Designing a minibinder against an ester cyclase

The target is an ester cyclase with the sequence: MNITARNRMRLLVPAALAALAVGGTTAAASVPSATPAAHSVTAQHHRGTVKQTEAMLDAWLRLWNGDYTQAPGIISPRFTVHAALLDGGDGSGIRGADGLVAWISQTRAAFPDLRFSLQIDPLAAGDRASVRWTATGTYAGGFPGAKAQPGTTVTFTGTDTLRMKNGRFVEYWLNSDTLQLLTQLQAL

The starting binder has the sequence: MKPFRSEEDRQLFLELPQRVADIASGADGGPPRYTSKELAEIMSEADRMMRENDPSFLDRLRSKLR

A model of the two together, with the target as the first chain:
Amino acid sequence: MNITARNRMRLLVPAALAALAVGGTTAAASVPSATPAAHSVTAQHHRGTVKQTEAMLDAWLRLWNGDYTQAPGIISPRFTVHAALLDGGDGSGIRGADGLVAWISQTRAAFPDLRFSLQIDPLAAGDRASVRWTATGTYAGGFPGAKAQPGTTVTFTGTDTLRMKNGRFVEYWLNSDTLQLLTQLQAL
Amino acid sequence: MKPFRSEEDRQLFLELPQRVADIASGADGGPPRYTSKELAEIMSEADRMMRENDPSFLDRLRSKLR
């Protein structure tokens, strides 16, 4: 039986590091502040694409905030992850909607009240989006090596880079300010 | 957030992500027992109940996870 070794590997990394990823609440009421430009012909196209991207990023944020119900519809079966995990992993074992839900839920288990919010409005160009976020939560225990007591609050930040295809997320690059998190957990 | 009602509840909650991953992959030795939609709904309900401090949700969840 190898459940304990498997649990330790996943608990070492995903619980602490999956606080490493976030979508954002897009400012749905925002009208672009840009003055009308010579590109008015493409403005209607951009508004349609912007609304679709905003809805996708809203669903992305809901996933990280614990509402997984949209995952089967917005996460490609080919979805893959690139992340520098604390156990030395690269995120490549996280695949598809089920893999993403498992990873997010592992992260949230260590911080059951974890809440992700936008620091800035998301940027989007072509089939890419970038989301800069803040995460806050209360440590529940379960991160090996952490000396902080359950009840310790944490605040840390990061950026998600996402690729989209056919109305679904297909690829995710995570950059997280992991040192902030590890310092607050006294896990260095 | 409310403290867990018991150490058993805390351990179940920390164990839950691994249990979901095993079910989704079939690593527990059987075919996948839930569709992706059912897993998403189960995990969303568990998360919501923890945030809303419903102390009975882990009892109901145990029966679903067997």

Every structure and effect on binding described here is computed rather than measured.

1. What happens with Pro17Val, in the binder's first helix, where the proline rests against target Ser105, Gln106 and Ala109? Predicted binding is stronger, and this mutant becomes the current lead. Valine keeps the Ser105 and Gln106 contacts, while binder Pro3 and Phe4 take over from Met1 and Phe13 at target Pro112. Valine restores the backbone NH that proline lacks, which may steady the helix.

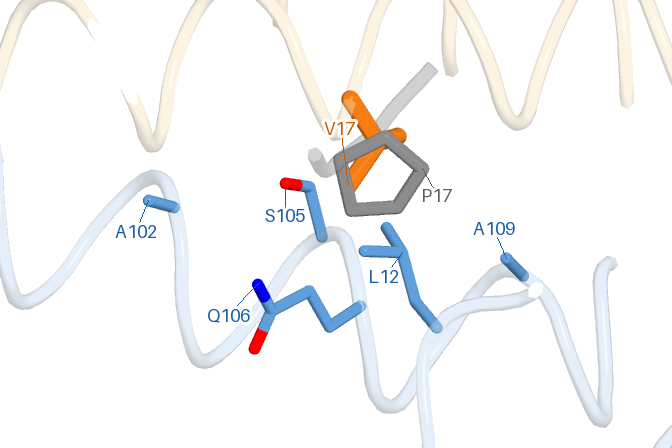
Pro17Val near target Ser105, Gln106 and Ala109, with the old side chain gray, the new one orange and target residues blue. These views use one predicted model apiece and draw its polar contacts as dashes; the text follows the consensus of the predictions, so the two can differ.

2. How does Val17Ala + Ser44Arg + Arg51Gln fare? Val17 touches target Ser105 and Gln106; in the second helix, Ser44 hydrogen-bonds to the backbone of target Tyr68, and Arg51 lies near the like-charged target Arg108. The mutant ranks far worse, with no reliable placement on the target. Lost packing or crowding at position 44 could outweigh any relief of repulsion.

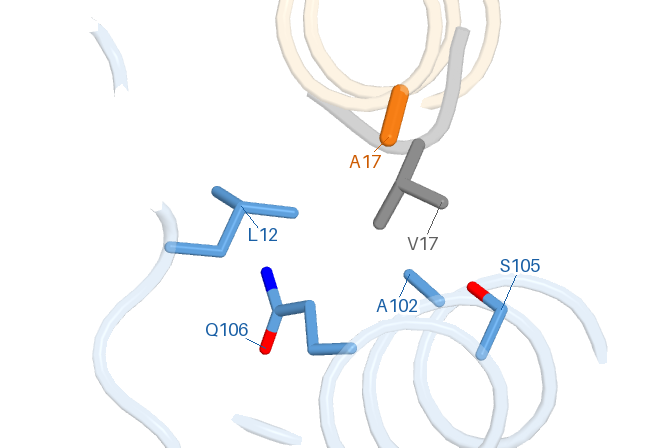
Val17Ala, overlaid on the earlier pose, near target Ala102, Ser105 and Gln106.

3. What of Pro3Asp + Gln11Met + Leu39Thr? Pro3, in the opening loop, contacts target Pro112, Thr138 and Ala140, Gln11 has no regular partner, and Leu39 leans on target Asp98. Predicted binding is weaker. The binder shifts and Met11 reaches target Leu12, but Asp3 disengages and Thr39 only grazes Asp98, so the packing lost may exceed that gained.

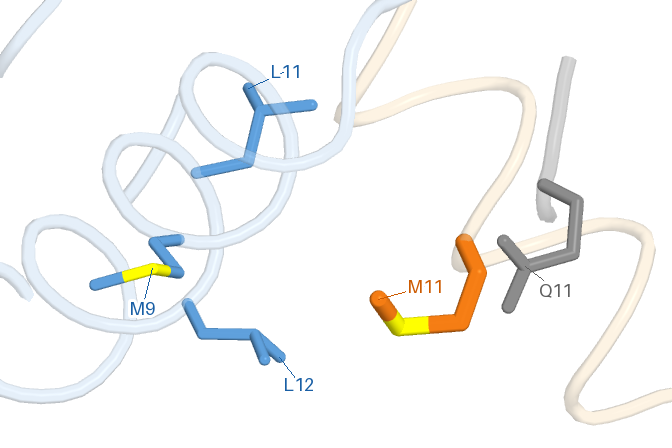
Gln11Met with target Met9, Leu11 and Leu12.

4. Ser36, in the second helix, touches target Pro72 and hydrogen-bonds to target Asp98. What does Ser36Arg do? By the model, the mutant is far less likely to bind. Arginine still meets Pro72 but loses the hydrogen bond and forms no salt bridge in its place, suggesting that a short donor fits here better than a long, positive one.

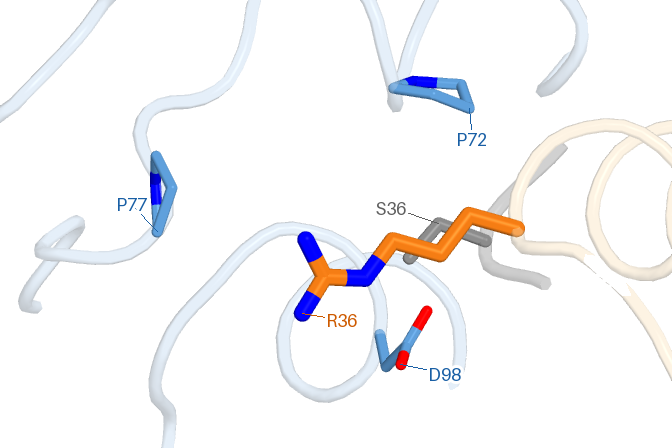
Ser36Arg with target Pro72, Pro77 and Asp98.

5. Where does Gln11Val + Met43Phe + Asp47His land? Gln11 is unengaged, Met43 lies against target Tyr68 and Val101, and Asp47 touches target Gly66 and forms a salt bridge with target Arg108. It ranks far worse, and its pose is uncertain. Histidine lacks the bridge's negative charge, and a rigid ring may not fit where flexible methionine did.

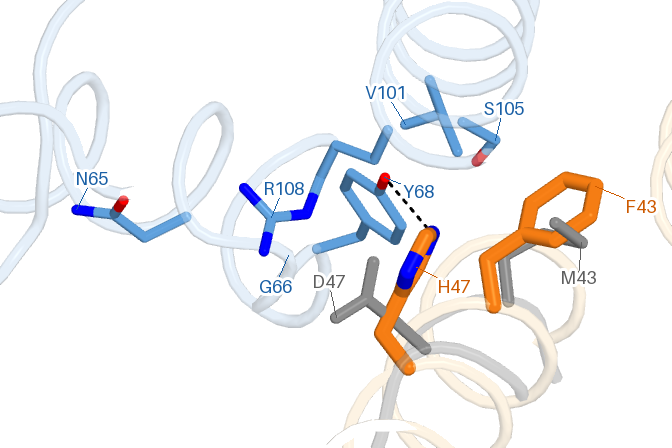
Asp47His and Met43Phe near target Tyr68, Val101 and Arg108.

6. What follows from Ala21Ser + Ala24Asp + Ala40Arg? Ala21 brushes target Ala102 and Gln106, Ala24 meets target Asp98, and Ala40 sits against target Tyr68 and Pro72. Predicted binding is much weaker, and no dependable complex emerges. Asp24 may repel Asp98, while arginine may overfill the space at position 40.

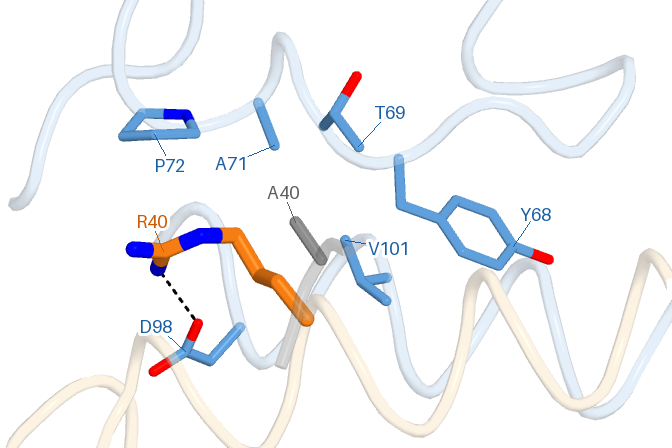
Ala40Arg near target Tyr68 and Pro72.

7. Does Phe4Met + Arg10Ile + Ser44Phe help or hurt? Loop residue Phe4 covers target Pro112 and Ala140, first-helix Arg10 skims target Ala140 to Gly142, and Ser44 bonds to target Tyr68. The mutant ranks far worse and cannot be placed with confidence. Phenylalanine's side chain cannot make serine's hydrogen bond, one possible cause among the three edits.

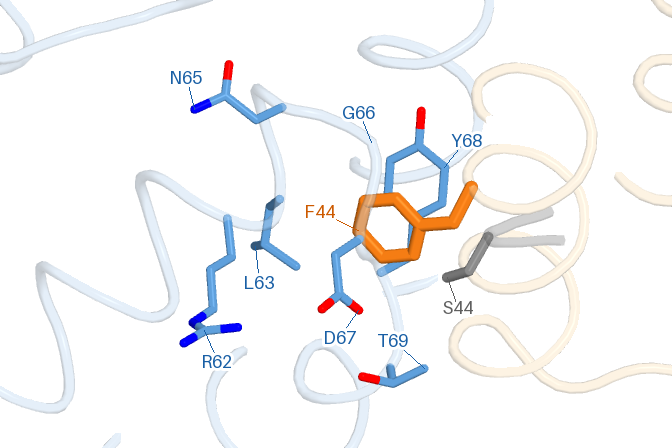
Ser44Phe, overlaid on the earlier pose, near target Asp67, Tyr68 and Thr69.

8. What about Glu45Lys, a charge reversal at a second-helix position with no lasting target contact? Predicted binding is weaker. Lys45 also stays free, while binder Met1 gains target Asp113 and binder Arg10 bonds to the backbone of target Gly141. These contacts do not explain the decline.

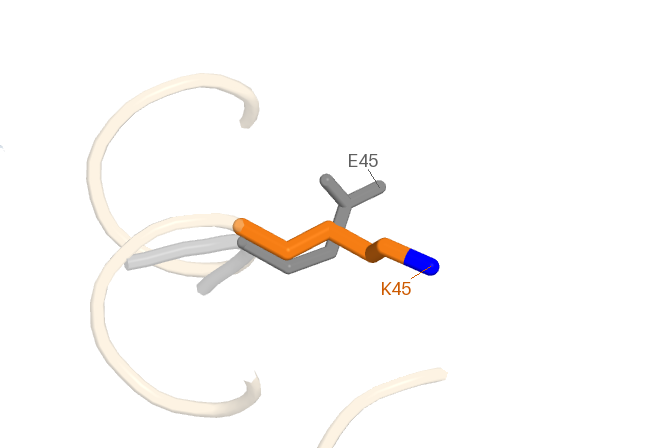
Glu45Lys, with no target residue close enough to draw.

9. How does Pro3His + Ala21Glu + Asp47Glu compare? Pro3 lies on target Pro112, Thr138 and Ala140, Ala21 grazes target Ala102 and Gln106, and Asp47 pairs with target Arg108. The model finds binding far less likely and offers no trustworthy pose. Glu47 keeps the charge, so its extra length may matter, though either other edit could be responsible.

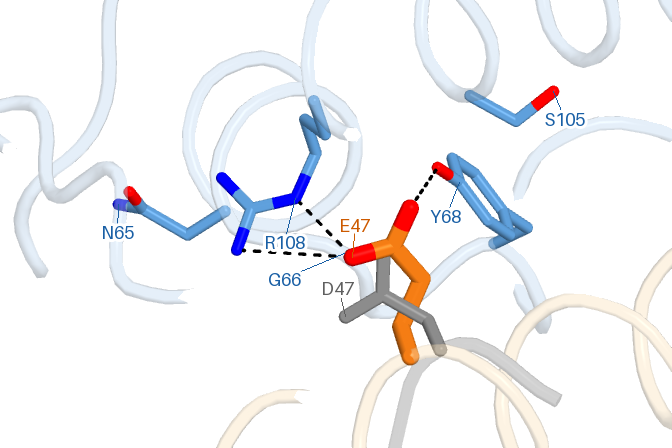
Asp47Glu near target Gly66 and Arg108.

10. What comes of Leu14Asn + Glu45Lys + Lys64Tyr? Leu14, in the first helix, lightly touches target Leu12 and Ala109, while Glu45 and third-helix Lys64 have no steady partners. The mutant ranks better and becomes the current lead. In a shifted pose, Asn14 lies against target Gln106 and hydrogen-bonds to it through its own backbone, and binder Phe4 moves to target Ala109. Lys45 and Tyr64 remain free, and Glu45Lys alone ranked worse, so Asn14 is a plausible contributor, though no mutant isolates it.

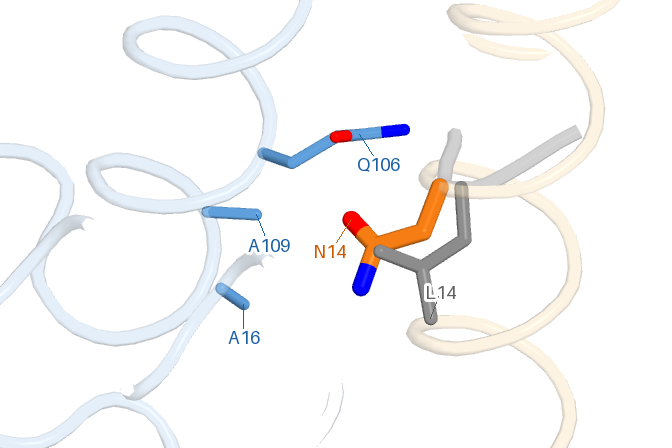
Leu14Asn near target Gln106 and Ala109, with the old binder overlaid on the new pose.

11. Which way does Gln11Glu + Asn14His + Ala40Gly go? Gln11 skims target Pro144, Asn14 holds target Gln106, and Ala40 meets target Tyr68 and Pro72. Predicted binding is weaker. His14 preserves the Gln106 contacts, but Glu11 only brushes target Met9 and Leu12, Gly40 scarcely reaches target Tyr68 and Thr69, and binder Arg10 loses its bond to target Gly142. Removing alanine's methyl group may cost both packing and helix stability.

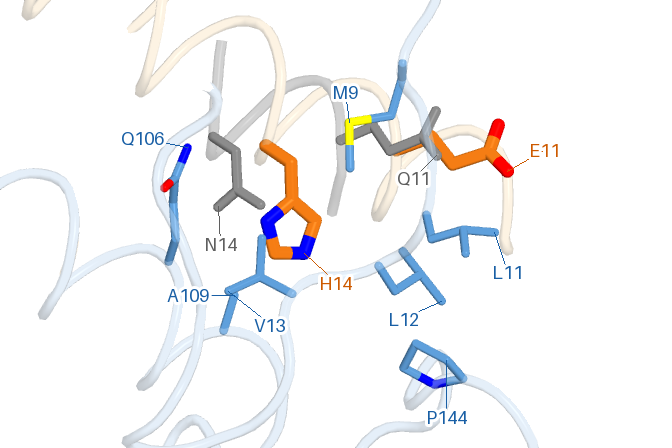
Asn14His and Gln11Glu near target Leu12, Gln106 and Pro144.

12. What is the effect of Glu7Asp + Leu39Gly + Ser44Arg? First-helix Glu7 contacts target Gly142 and Pro144, Leu39 rests on target Asp98, and Ser44 bonds to target Tyr68. The mutant ranks far worse, with no settled pose. Glycine may loosen the second helix, and arginine may be too long to replace serine against the target backbone.

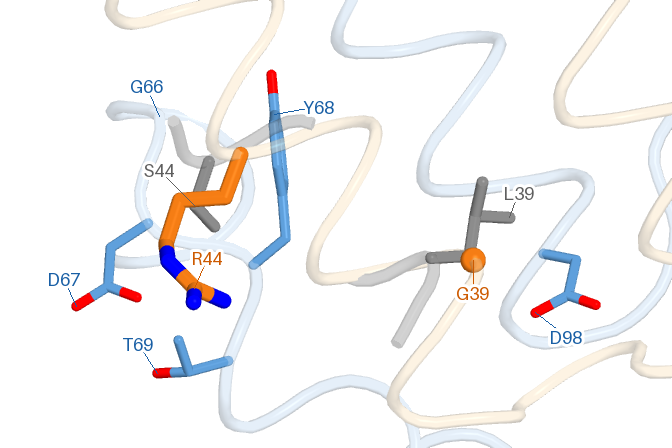
Ser44Arg and Leu39Gly, overlaid on the earlier pose, near target Tyr68 and Asp98.

13. And Glu7Ala + Arg10His + Val17Ala, all in the first helix? Glu7 meets target Gly142 and Pro144; Arg10 spans target Ala109, Ala110, Gly142 and Phe143, bonding to the Gly142 backbone; Val17 covers target Ala102, Ser105 and Gln106. Binding is far less likely, by the model. His10 loses Phe143 and the hydrogen bond, and both alanines make only glancing contact, so the shorter side chains probably leave this face underfilled.

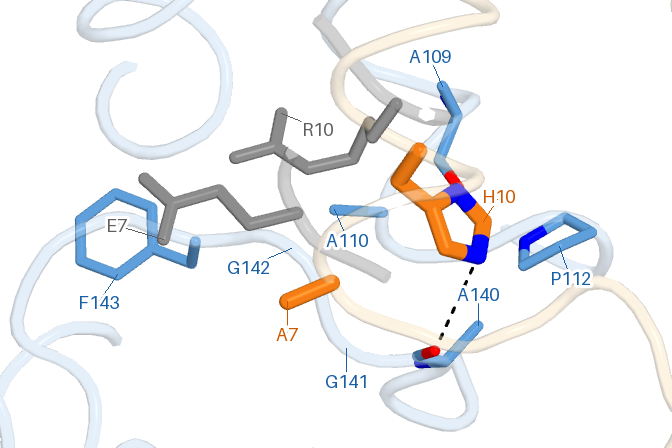
Arg10His and Glu7Ala near target Ala109, Gly142 and Phe143.

14. What does Lys2Val + Pro3Tyr + Ser44Leu bring? Lys2 is free, Pro3 touches target Pro112 and Ala140, and Ser44 bonds to target Tyr68. Predicted binding is much weaker, and the binder's position is unresolved. Leucine has no hydroxyl to offer the Tyr68 backbone, although the loop edits may also contribute.

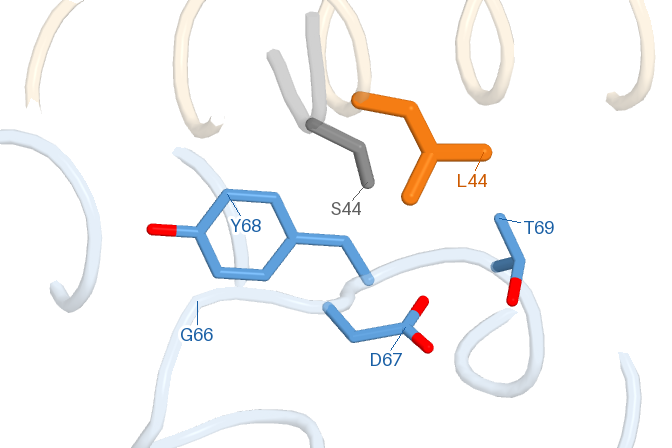
Ser44Leu, overlaid on the earlier pose, near target Gly66 through Thr69.

15. How does Ala27Lys + Ser56Lys + Arg60Tyr turn out, at two loop positions and one in the third helix, none in steady contact with the target? It ranks better and becomes the current lead. The new side chains also stay free, but binder Asp47 and Met50 gain packing against target Arg108, and binder Arg10 settles on target Gly141 while losing its bond to Gly142. The benefit seems indirect, and the contacts do not reveal which edit supplies it.

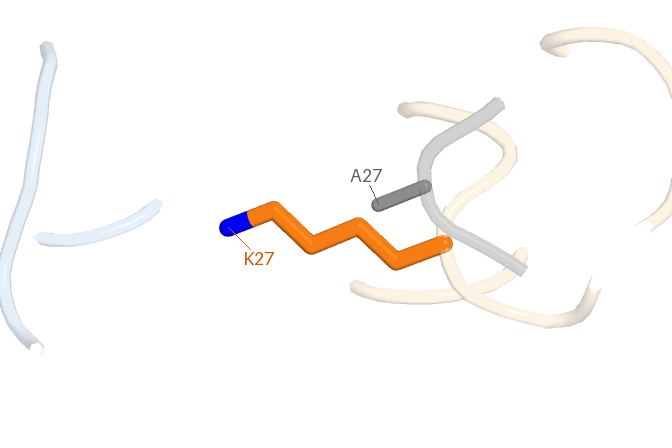
Ala27Lys, with no target residue near enough to show.

16. What results from Lys2Pro + Met50Ala + Arg62Leu? Second-helix Met50 lies across target Arg108, Ala109 and Pro112, while Lys2 and Arg62 are unengaged. The mutant ranks far worse. Pro2 reaches target Ala140 and Pro150, but Ala50 merely grazes Pro112, and binder Asp47 loses its packing against Arg108. Methionine's long, nonpolar side chain may be what holds this patch together.

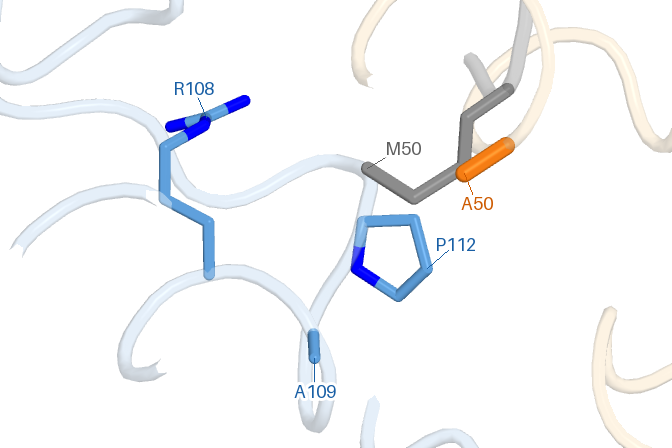
Met50Ala with target Arg108, Ala109 and Pro112.

17. Where does Pro3Ala + Val17Pro + Met50Ala stand? Pro3 now has no steady partner, Val17 contacts target Ala102, Ser105 and Gln106, and Met50 covers target Arg108, Ala109 and Pro112. Predicted binding is far weaker. The pose shifts, Ala3 stays free, Pro17 keeps only Ser105, and Ala50 hardly reaches Pro112. A proline back in the helix probably compounds the lost packing.

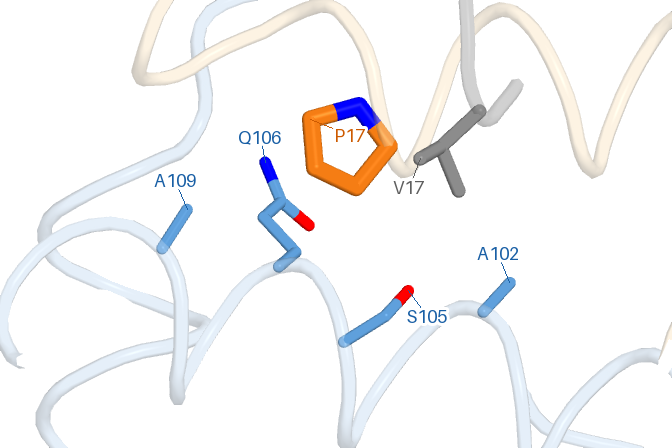
Val17Pro near target Ala102, Ser105 and Gln106.

The best design is mutant 15, which ranks far better than the start and has a confidently predicted interface. It carries Leu14Asn + Pro17Val + Ala27Lys + Glu45Lys + Ser56Lys + Arg60Tyr + Lys64Tyr.

Its sequence is: MKPFRSEEDRQLFNELVQRVADIASGKDGGPPRYTSKELAEIMSKADRMMRENDPKFLDYLRSYLR

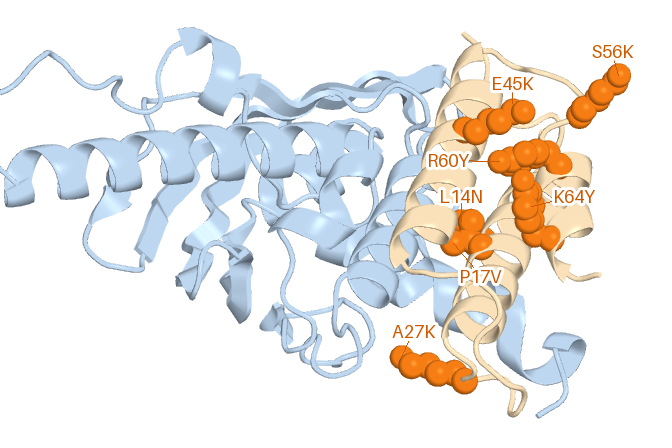
The final complex, with the target pale blue, the binder pale orange and side chains that differ from the start as orange spheres.

The predictions favor a binder that lays two helices against this target. On the first, they favor valine over proline at position 17, facing target Ala102, Ser105 and Gln106. The best design also has polar Asn14 and Gln18 beside target Gln106, Phe4 and Phe13 on target Ala109, and a long hydrogen-bond donor, Arg10, reaching the backbone of target Gly141.

On the second helix, they favor small residues: Ser36 bonding to target Asp98, Ala40 against target Tyr68 and Pro72, and Ser44 bonding to the Tyr68 backbone. Nonpolar Leu39, Met43 and Met50 supply the binder's packing, and acidic Asp47 pairs with target Arg108. The predictions argue against bulk at binder positions 36, 40 and 44 and against trimming positions 10, 17, 39 and 50. Of these positions, only 17 and 36 are tested by single edits, so the other preferences remain inferences.